Interviewer: What is the target?

Designer: A winged helix-turn-helix domain-containing protein from Nitrobacteraceae, or possibly one domain of it. The modelled site spans a helical surface and neighbouring loops and strands.

Interviewer: The target sequence is: MNTTSAMVAELNLKPLTKKTLNYLRHSGALTPLVFWSLYGSMALAQQINELRNAGFKVKTTMKIDEEGSRYPSYTLETA

The starting binder, a nanobody, is: EVQLVESGGGVVQPGGSLRLSCVASRIILSLRIIAWYRQTPGNQRDWLATILPNGSTRYADSVKGRFTVSRDNAKNTVYLQMNSLRPEDTALYYCRDRNVDYWGQGTLVTVSS

A model of the two together, with the target as the first chain:
């Protein structure tokens, strides 16, 4: 996605999706527990899907917590 | 490169106290899940404590009531306050962003009479 197309896609994002994009750009990897702690929401996967549908390239990496539970970690790819 | 730097280790007597620091220069720690771990030679790293962006904390049973994790947002620093120290607490201590796979050099705590 080029810079002009990214700017147009960003203008059409819902508020929570914009917050998700801003975090990914400036703060690094985003996970469900961080998302819930910051925004009180369990809908991170939905926000990631909205970003992907809008043309943003978001990578999922699966991680394992201290109790052995798997969780996703999302990063923004900036090509 | 993101890097967390541990400091504040030293030699203390049993029953003593020590405060460890975890400082970052390229990330905002209040937006991350930061956890403390420790390791003795030949053993796996043990999780000790976690602090969430909203300030919520969790502790391993082995340190609950003796250790307190806190954060100073103005200094971008996470602390581990260790009270009632025991010889078994002797270890190399690490802080880490829970979601990254790298480890710092750690800070050594020795509890010895």
């Amino acid at each position: 996605m080029n810079t002009t197309s990214a700017m147009v896609a960003e203008l059409n994002l819902k508020p929570l999706t914009k917050k998700t994009l801003n975090y990914l750009r400036h703060s690094g990897a985003l996970t469900p527990l961080v998302f819930w702690s910051l925004y009180g929401s369990m809908a991170l996967a939905q926000q990631i899907n909205e970003l992907r549908n809008a043309g943003f390239k978001v990578k999922t990496t699966m991680k394992i917590d201290e109790e052995g539970s798997r969780y996703p970690s999302y990063t923004l790819e900036t090509a | 490169e993101v890097q967390l730097v541990e400091s504040g280790g030293g030699v203390v007597q049993p029953g003593g106290s020590l405060r460890l620091s975890c400082v970052a220069s390229r990330i905002i720690l209040s937006l991350r899940i930061i956890a403390w771990y420790r390791q003795t030679p030949g053993n796996q790293r043990d999780w000790l404590a976690t602090i969430l962006p909203n300030g919520s904390t969790r502790y391993a049973d082995s340190v609950k009531g003796r250790f307190t994790v806190s954060r100073d947002n103005a200094k971008n620093t996470v602390y581990l306050q260790m009270n009632s120290l025991r010889p078994e607490d002797t270890a190399l201590y690490y802080c880490r962003d829970r979601n990254v796979d790298y480890w710092g050099q750690g800070t050594l705590v020795t509890v010895s009479s």

With each chain numbered sequentially, without an antibody scheme, where do they meet?

Designer: The binder's first two binding loops, CDR1 and CDR2, cover target Tyr23, Ser27, Leu33, Val34, Ser37 and Leu38. CDR3 reaches target Lys63, Asp65, Glu66 and Tyr71. The framework also touches target Glu66, and binder Arg58 forms a salt bridge with target Glu67. All structures and mutation effects here are inferred from computation, not measured.

Interviewer: In the first trial, is S30G/S56I a help, a hindrance, or neither for binding?

Designer: A predicted help, so it becomes the incumbent, the design that later mutations build on. In CDR1, Gly30 gives up serine's marginal contact with target Leu38. In CDR2, Ile56 rests against target Trp36, where serine had no lasting contact. Either hydrophobic packing or glycine's flexibility could contribute.

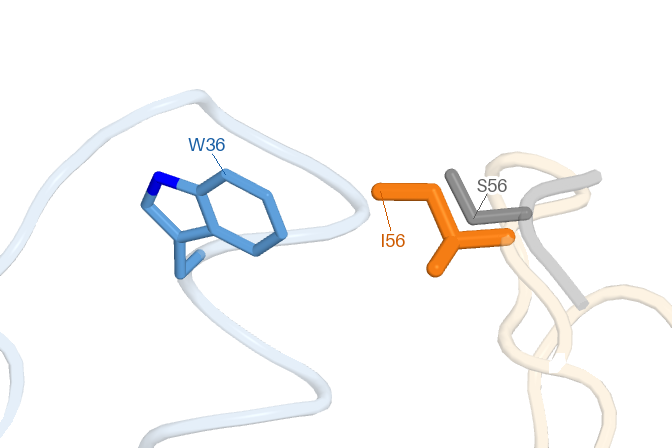
S56I is shown with the old side chain in gray, the new one in orange and target Trp36 in blue. These views use one predicted model apiece and draw its polar contacts as dashes; the discussion ignores those that don't recur across predictions.

Interviewer: Would L31A/N99R leave binding unaffected?

Designer: No, predicted binding drops sharply. In the incumbent, binder Leu31 lies against target Leu38 and hydrogen-bonds through its backbone to Tyr23. Asn99, in CDR3, touches target Thr31 and hydrogen-bonds to Lys63 and Tyr71. Alanine may remove packing and arginine may crowd the site, but the variant cannot be placed reliably.

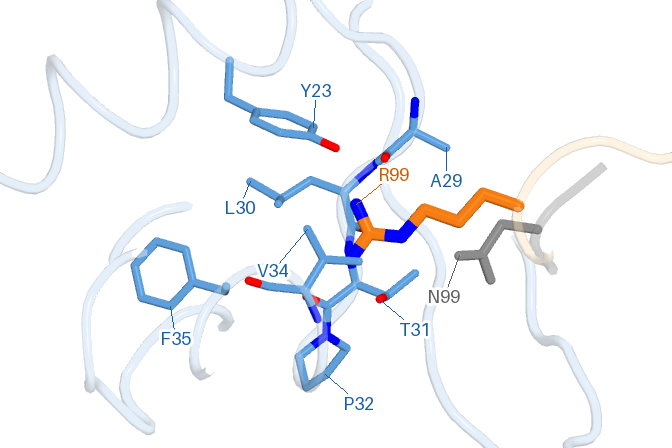
N99R is laid onto the earlier design's pose, near target Tyr23, Thr31 and Val34.

Interviewer: Does P53A/I56V make this a better binder?

Designer: No, a far worse one in the prediction. Both mutations trim CDR2 side chains: Pro53 sits against target Ser37 and Leu38, and Ile56 against target Trp36. Losing proline could also loosen the loop, though no dependable structure emerges to show it.

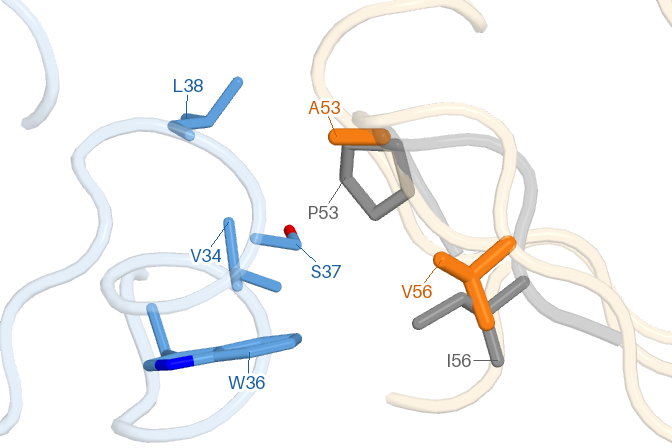
P53A/I56V is shown with target Val34, Trp36, Ser37 and Leu38.

Interviewer: What is your verdict on R32K?

Designer: A help to modelled binding, and it joins the incumbent. Arg32, in CDR1, hydrogen-bonds to target Tyr23 and the backbones of Ser27 and Ala29. Lysine keeps just the Ser27 bond, while framework Tyr37 gains one to target Glu66. The binder may settle differently, but the local contacts don't explain the gain.

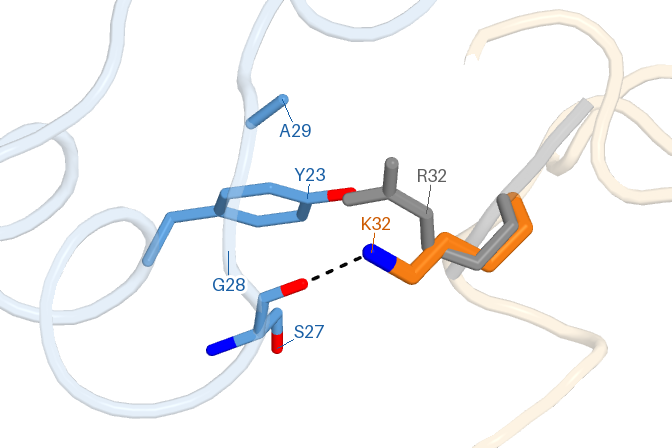
R32K is shown with target Tyr23, Ser27, Gly28 and Ala29.

Interviewer: Is it true that P53E/N99R would leave binding unchanged?

Designer: No, it is expected to fall steeply, and the binder's placement becomes uncertain. Glutamate puts a charge where binder Pro53 meets target Ser37 and the hydrophobic Leu38. Arginine replaces the compact Asn99, which now hydrogen-bonds to target Thr31 as well. Either could be responsible.

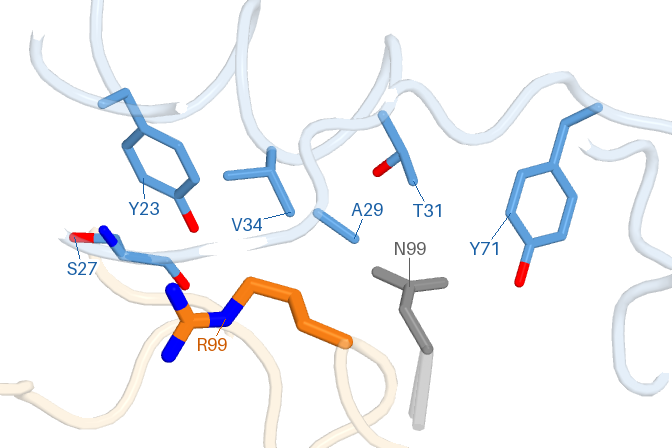
N99R is overlaid on the earlier design's pose, near target Thr31, Val34 and Tyr71.

Interviewer: Does N54Q improve the binder?

Designer: No, it is predicted to be much worse. Asn54, in CDR2, nestles against target Ser37 and hydrogen-bonds to it through both backbone and side chain. Glutamine offers the same amide one carbon farther out, yet yields no trustworthy complex, which suggests that precise reach matters here.

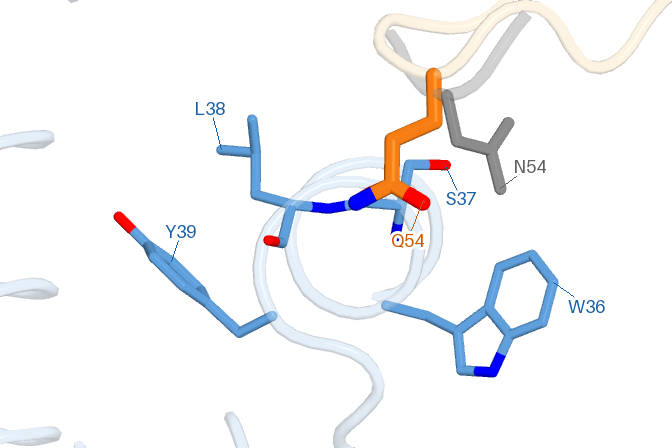
N54Q is shown with target Trp36, Ser37, Leu38 and Tyr39.

Interviewer: Is L52V/N99W a help, a hindrance, or neither?

Designer: A major hindrance to computed binding. Valine may fall short of target Leu33, which CDR2's Leu52 touches, and tryptophan may be too bulky for Asn99's place beside target Thr31 and Tyr71. Without a reliable arrangement, both remain guesses.

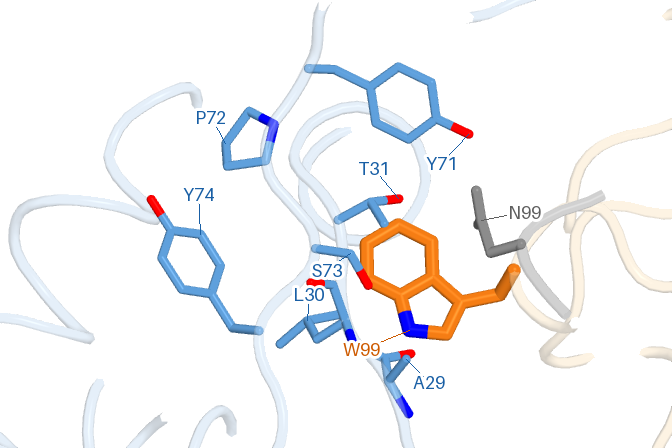
N99W is laid onto the earlier design's pose, near target Thr31, Tyr71 and Pro72.

Interviewer: Would binding stay the same with L52V/P53R?

Designer: No, the prediction is a large drop, with no convincing fit. Binder position 52 is shortened again, and a long, charged arginine replaces the proline beside target Ser37 and Leu38. This plausibly spoils CDR2's fit against the helix, but neither mutation is tested alone.

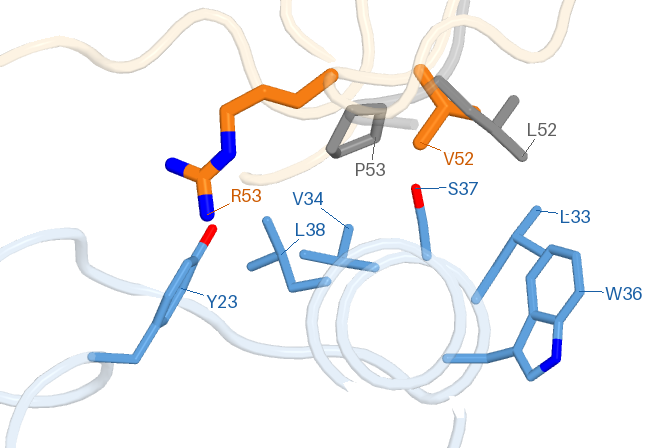
L52V/P53R is overlaid on the earlier design's pose, near target Leu33, Ser37 and Leu38.

Interviewer: Does L31W/I56L make a better binder?

Designer: No, a far worse one as modelled. Tryptophan adds a large ring where binder Leu31 meets target Leu38, while leucine changes the branching beside target Trp36. Both are hydrophobic, so shape may be the trouble, but the new contacts are too uncertain to read.

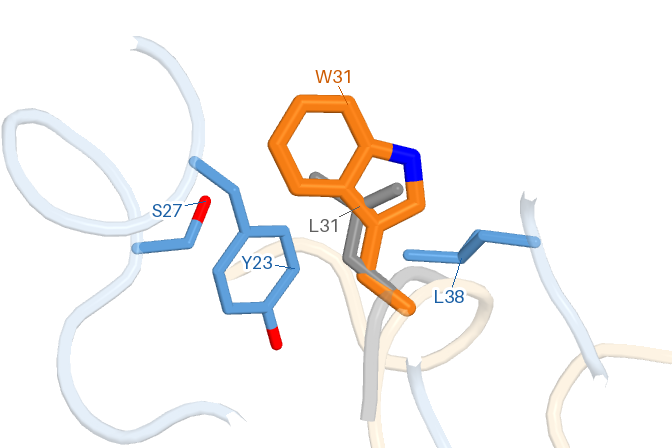
L31W is shown with target Tyr23, Ser27 and Leu38.

Interviewer: What is the verdict on T50I/N99D?

Designer: It helps predicted binding, and both mutations enter the incumbent. Binder Asp99 keeps the hydrogen bonds to target Thr31 and Tyr71 and adds packing against Tyr71, although the backbone bond to Lys63 goes. Binder Arg98 also settles against target Tyr71, and binder Lys32 against target Ser27. Aspartate's carboxylate should suit the threonine and tyrosine hydroxyls. Position 50, in CDR2, has no persistent target contact before or after, but could contribute indirectly.

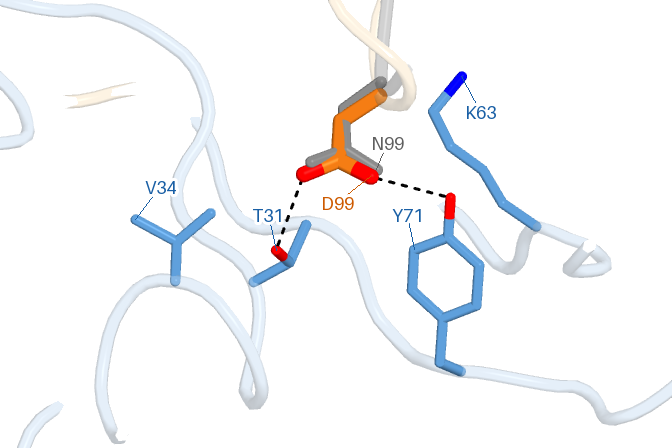
N99D is shown with target Thr31, Val34, Lys63 and Tyr71.

Interviewer: Would D99S leave binding unaffected?

Designer: No, modelled binding drops. Binder Ser99 regains the backbone bond to target Lys63 but loses the hydrogen bonds and packing with Thr31 and Tyr71. Binder Arg98 comes off that tyrosine too. Serine seems too short to bridge these hydroxyls.

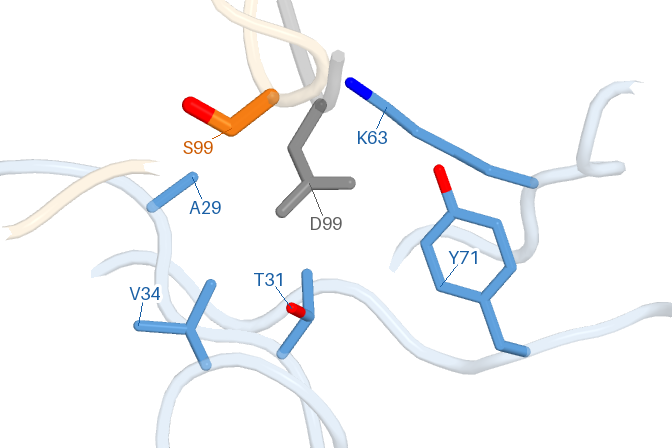
D99S is shown with target Thr31, Lys63 and Tyr71.

Interviewer: Does L31Y/R98K improve on the incumbent?

Designer: No, it is predicted to bind worse. Binder Tyr31 keeps leucine's contacts and adds packing against target Tyr23. However, binder Lys98 only grazes target Asp65, Glu66 and Tyr71, and framework Trp47 loses its contact with target Glu66. Those losses may outweigh the gain.

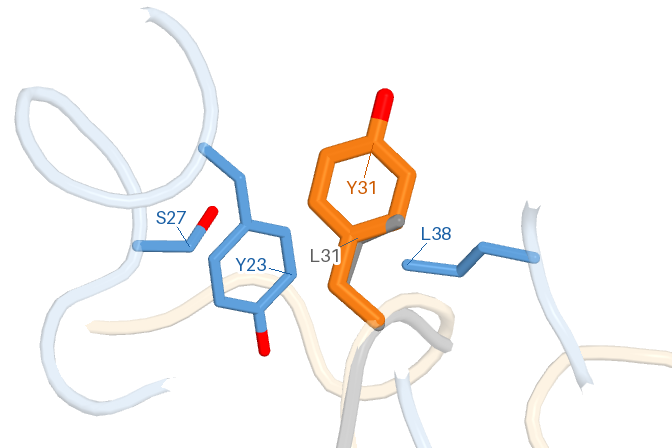
L31Y is shown with target Tyr23, Ser27 and Leu38.

Interviewer: Does N54F help, hinder, or do neither?

Designer: It hinders computed binding. Binder Phe54 lies against target Ser37 and Leu38, but asparagine's hydrogen bonds to Ser37 are gone. Taken with the glutamine result, this suggests the position needs both polarity and the proper length.

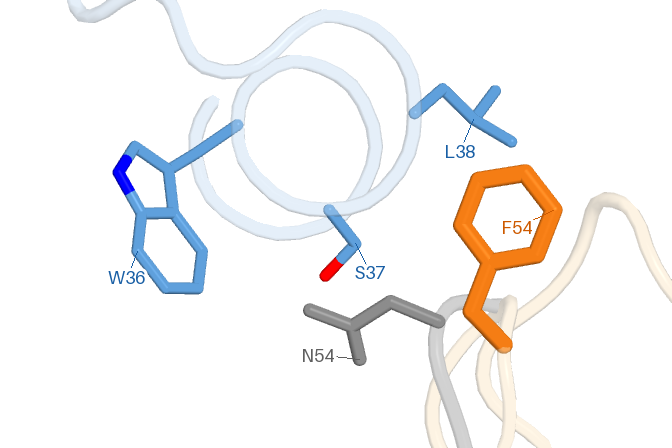
N54F is shown with target Trp36, Ser37 and Leu38.

Interviewer: Is it true that P53Q/N54Y would make no difference?

Designer: No, expected binding falls a long way, and no credible complex forms. The binder loses both its rigid proline and its short amide beside target Ser37, which may undo the loop's shape and hydrogen bonding together.

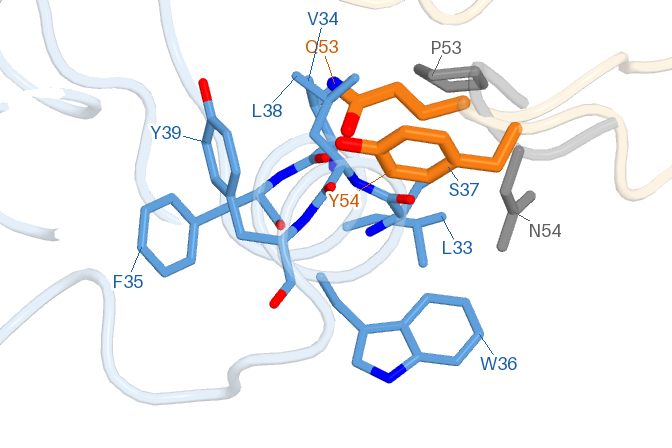
P53Q/N54Y is laid onto the earlier design's pose, near target Trp36, Ser37 and Leu38.

Interviewer: Does I33K/D99R give a better binder?

Designer: No, a much worse one by prediction, with its position unresolved. Ile33, in CDR1, sits against target Leu33 and Val34, a hydrophobic patch where lysine's charge would be costly to bury. Arginine at binder position 99 reverses the charge and adds bulk beside target Thr31 and Tyr71. Either could do the damage.

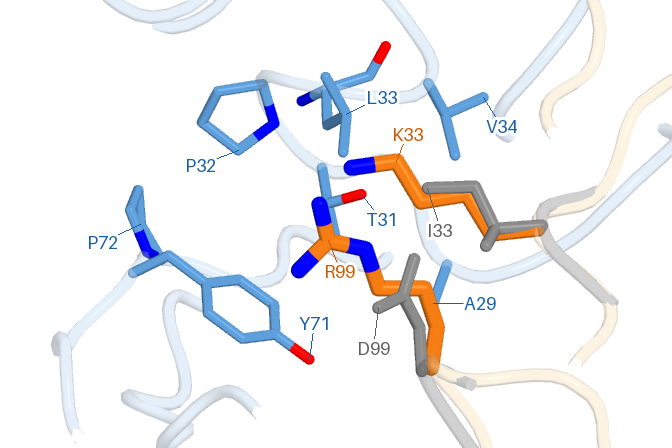
I33K/D99R is overlaid on the earlier design's pose, near target Thr31, Leu33, Val34 and Tyr71.

Interviewer: And your verdict on D99Y?

Designer: A severe hindrance to predicted binding. Binder Tyr99 touches target Thr31, Val34 and Tyr71 but lacks aspartate's hydrogen bonds. Binder Leu52 also leaves target Leu33, and binder Arg98 leaves target Tyr71. The ring may be wedging the surfaces apart.

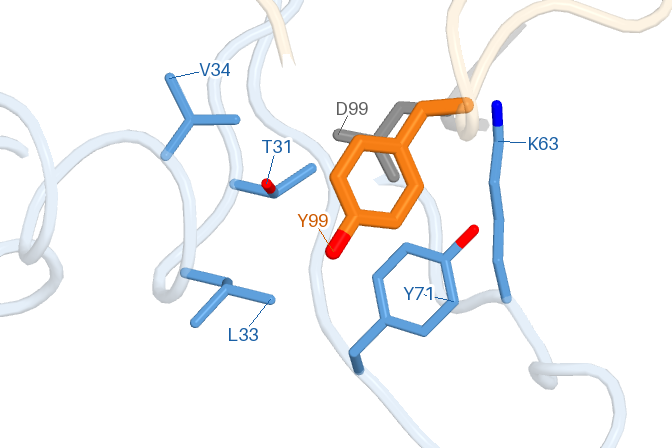
D99Y is shown with target Thr31, Leu33, Val34 and Tyr71.

Interviewer: Would I56N leave binding unaffected?

Designer: Yes, essentially unaffected in the prediction, and the incumbent keeps Ile56. Asparagine only brushes target Trp36, where isoleucine packs against it. That packing therefore seems dispensable, a reason not to credit it alone for the first trial's gain.

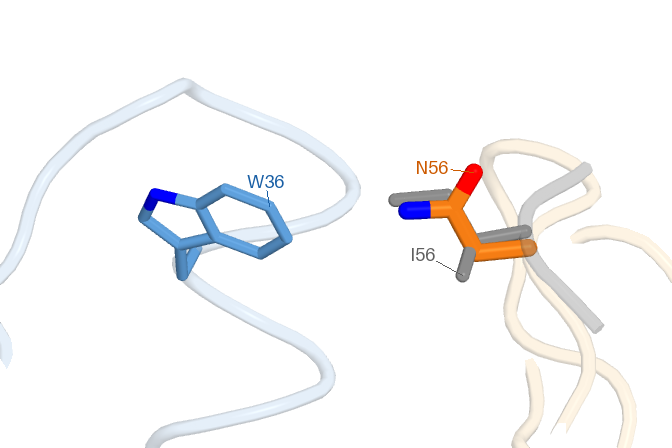
I56N is shown with target Trp36.

Interviewer: Does K32R make this a better binder?

Designer: No, modelled binding is about the same, so Lys32 stays. Arginine restores the hydrogen bonds to target Tyr23 and the Ala29 backbone, but packing is lost against target Ser27 and between binder Asp99 and target Tyr71. Lysine's earlier advantage apparently depends on the surrounding sequence.

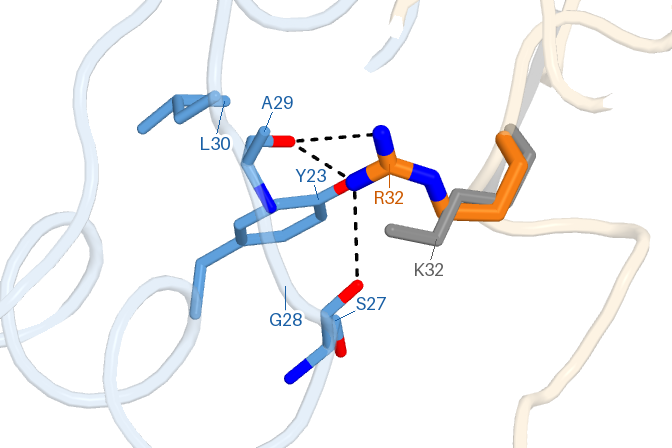
K32R is shown with target Tyr23, Ser27 and Ala29.

Interviewer: Which design is best overall?

Designer: The one carrying S30G/R32K/T50I/S56I/N99D. It is predicted to bind far better than the start, with a confidently modelled interface. Its sequence is: EVQLVESGGGVVQPGGSLRLSCVASRIILGLKIIAWYRQTPGNQRDWLAIILPNGITRYADSVKGRFTVSRDNAKNTVYLQMNSLRPEDTALYYCRDRDVDYWGQGTLVTVSS

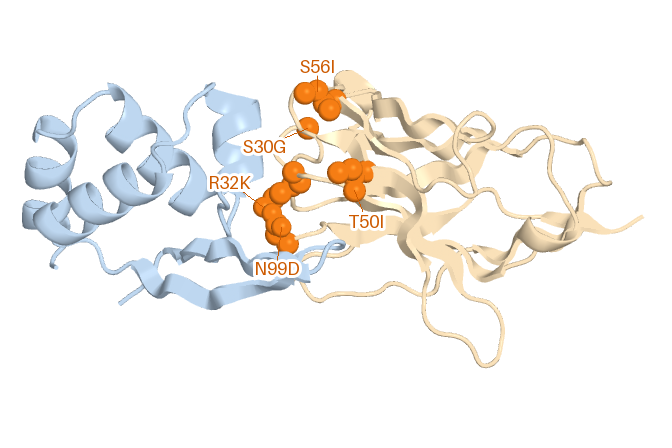
The final complex shows the target in pale blue and the binder in pale orange, with side chains that differ from the start as orange spheres.

Interviewer: What does this target want from a binder?

Designer: The predictions favor compact polar side chains with the reach to meet its hydroxyls: Asn54 for target Ser37, and Asp99 for target Thr31 and Tyr71. Single mutations support these positions most clearly.

Around them, the favored binder keeps moderately sized nonpolar residues, Leu31, Ile33, Leu52 and Pro53, against the target helix bearing Leu33, Val34 and Leu38, with binder Arg98 against target Tyr71. That evidence comes from paired mutations. Binder Trp47 and Arg58 meet target Glu66 and Glu67, but their importance is untested. There is latitude for lysine or arginine at binder position 32, and isoleucine or asparagine at 56.

The predictions argue against enlarging binder Asn54 and against either a bulky residue or serine at 99. Less directly, they also disfavor replacing Pro53 or putting charge against the hydrophobic helix face.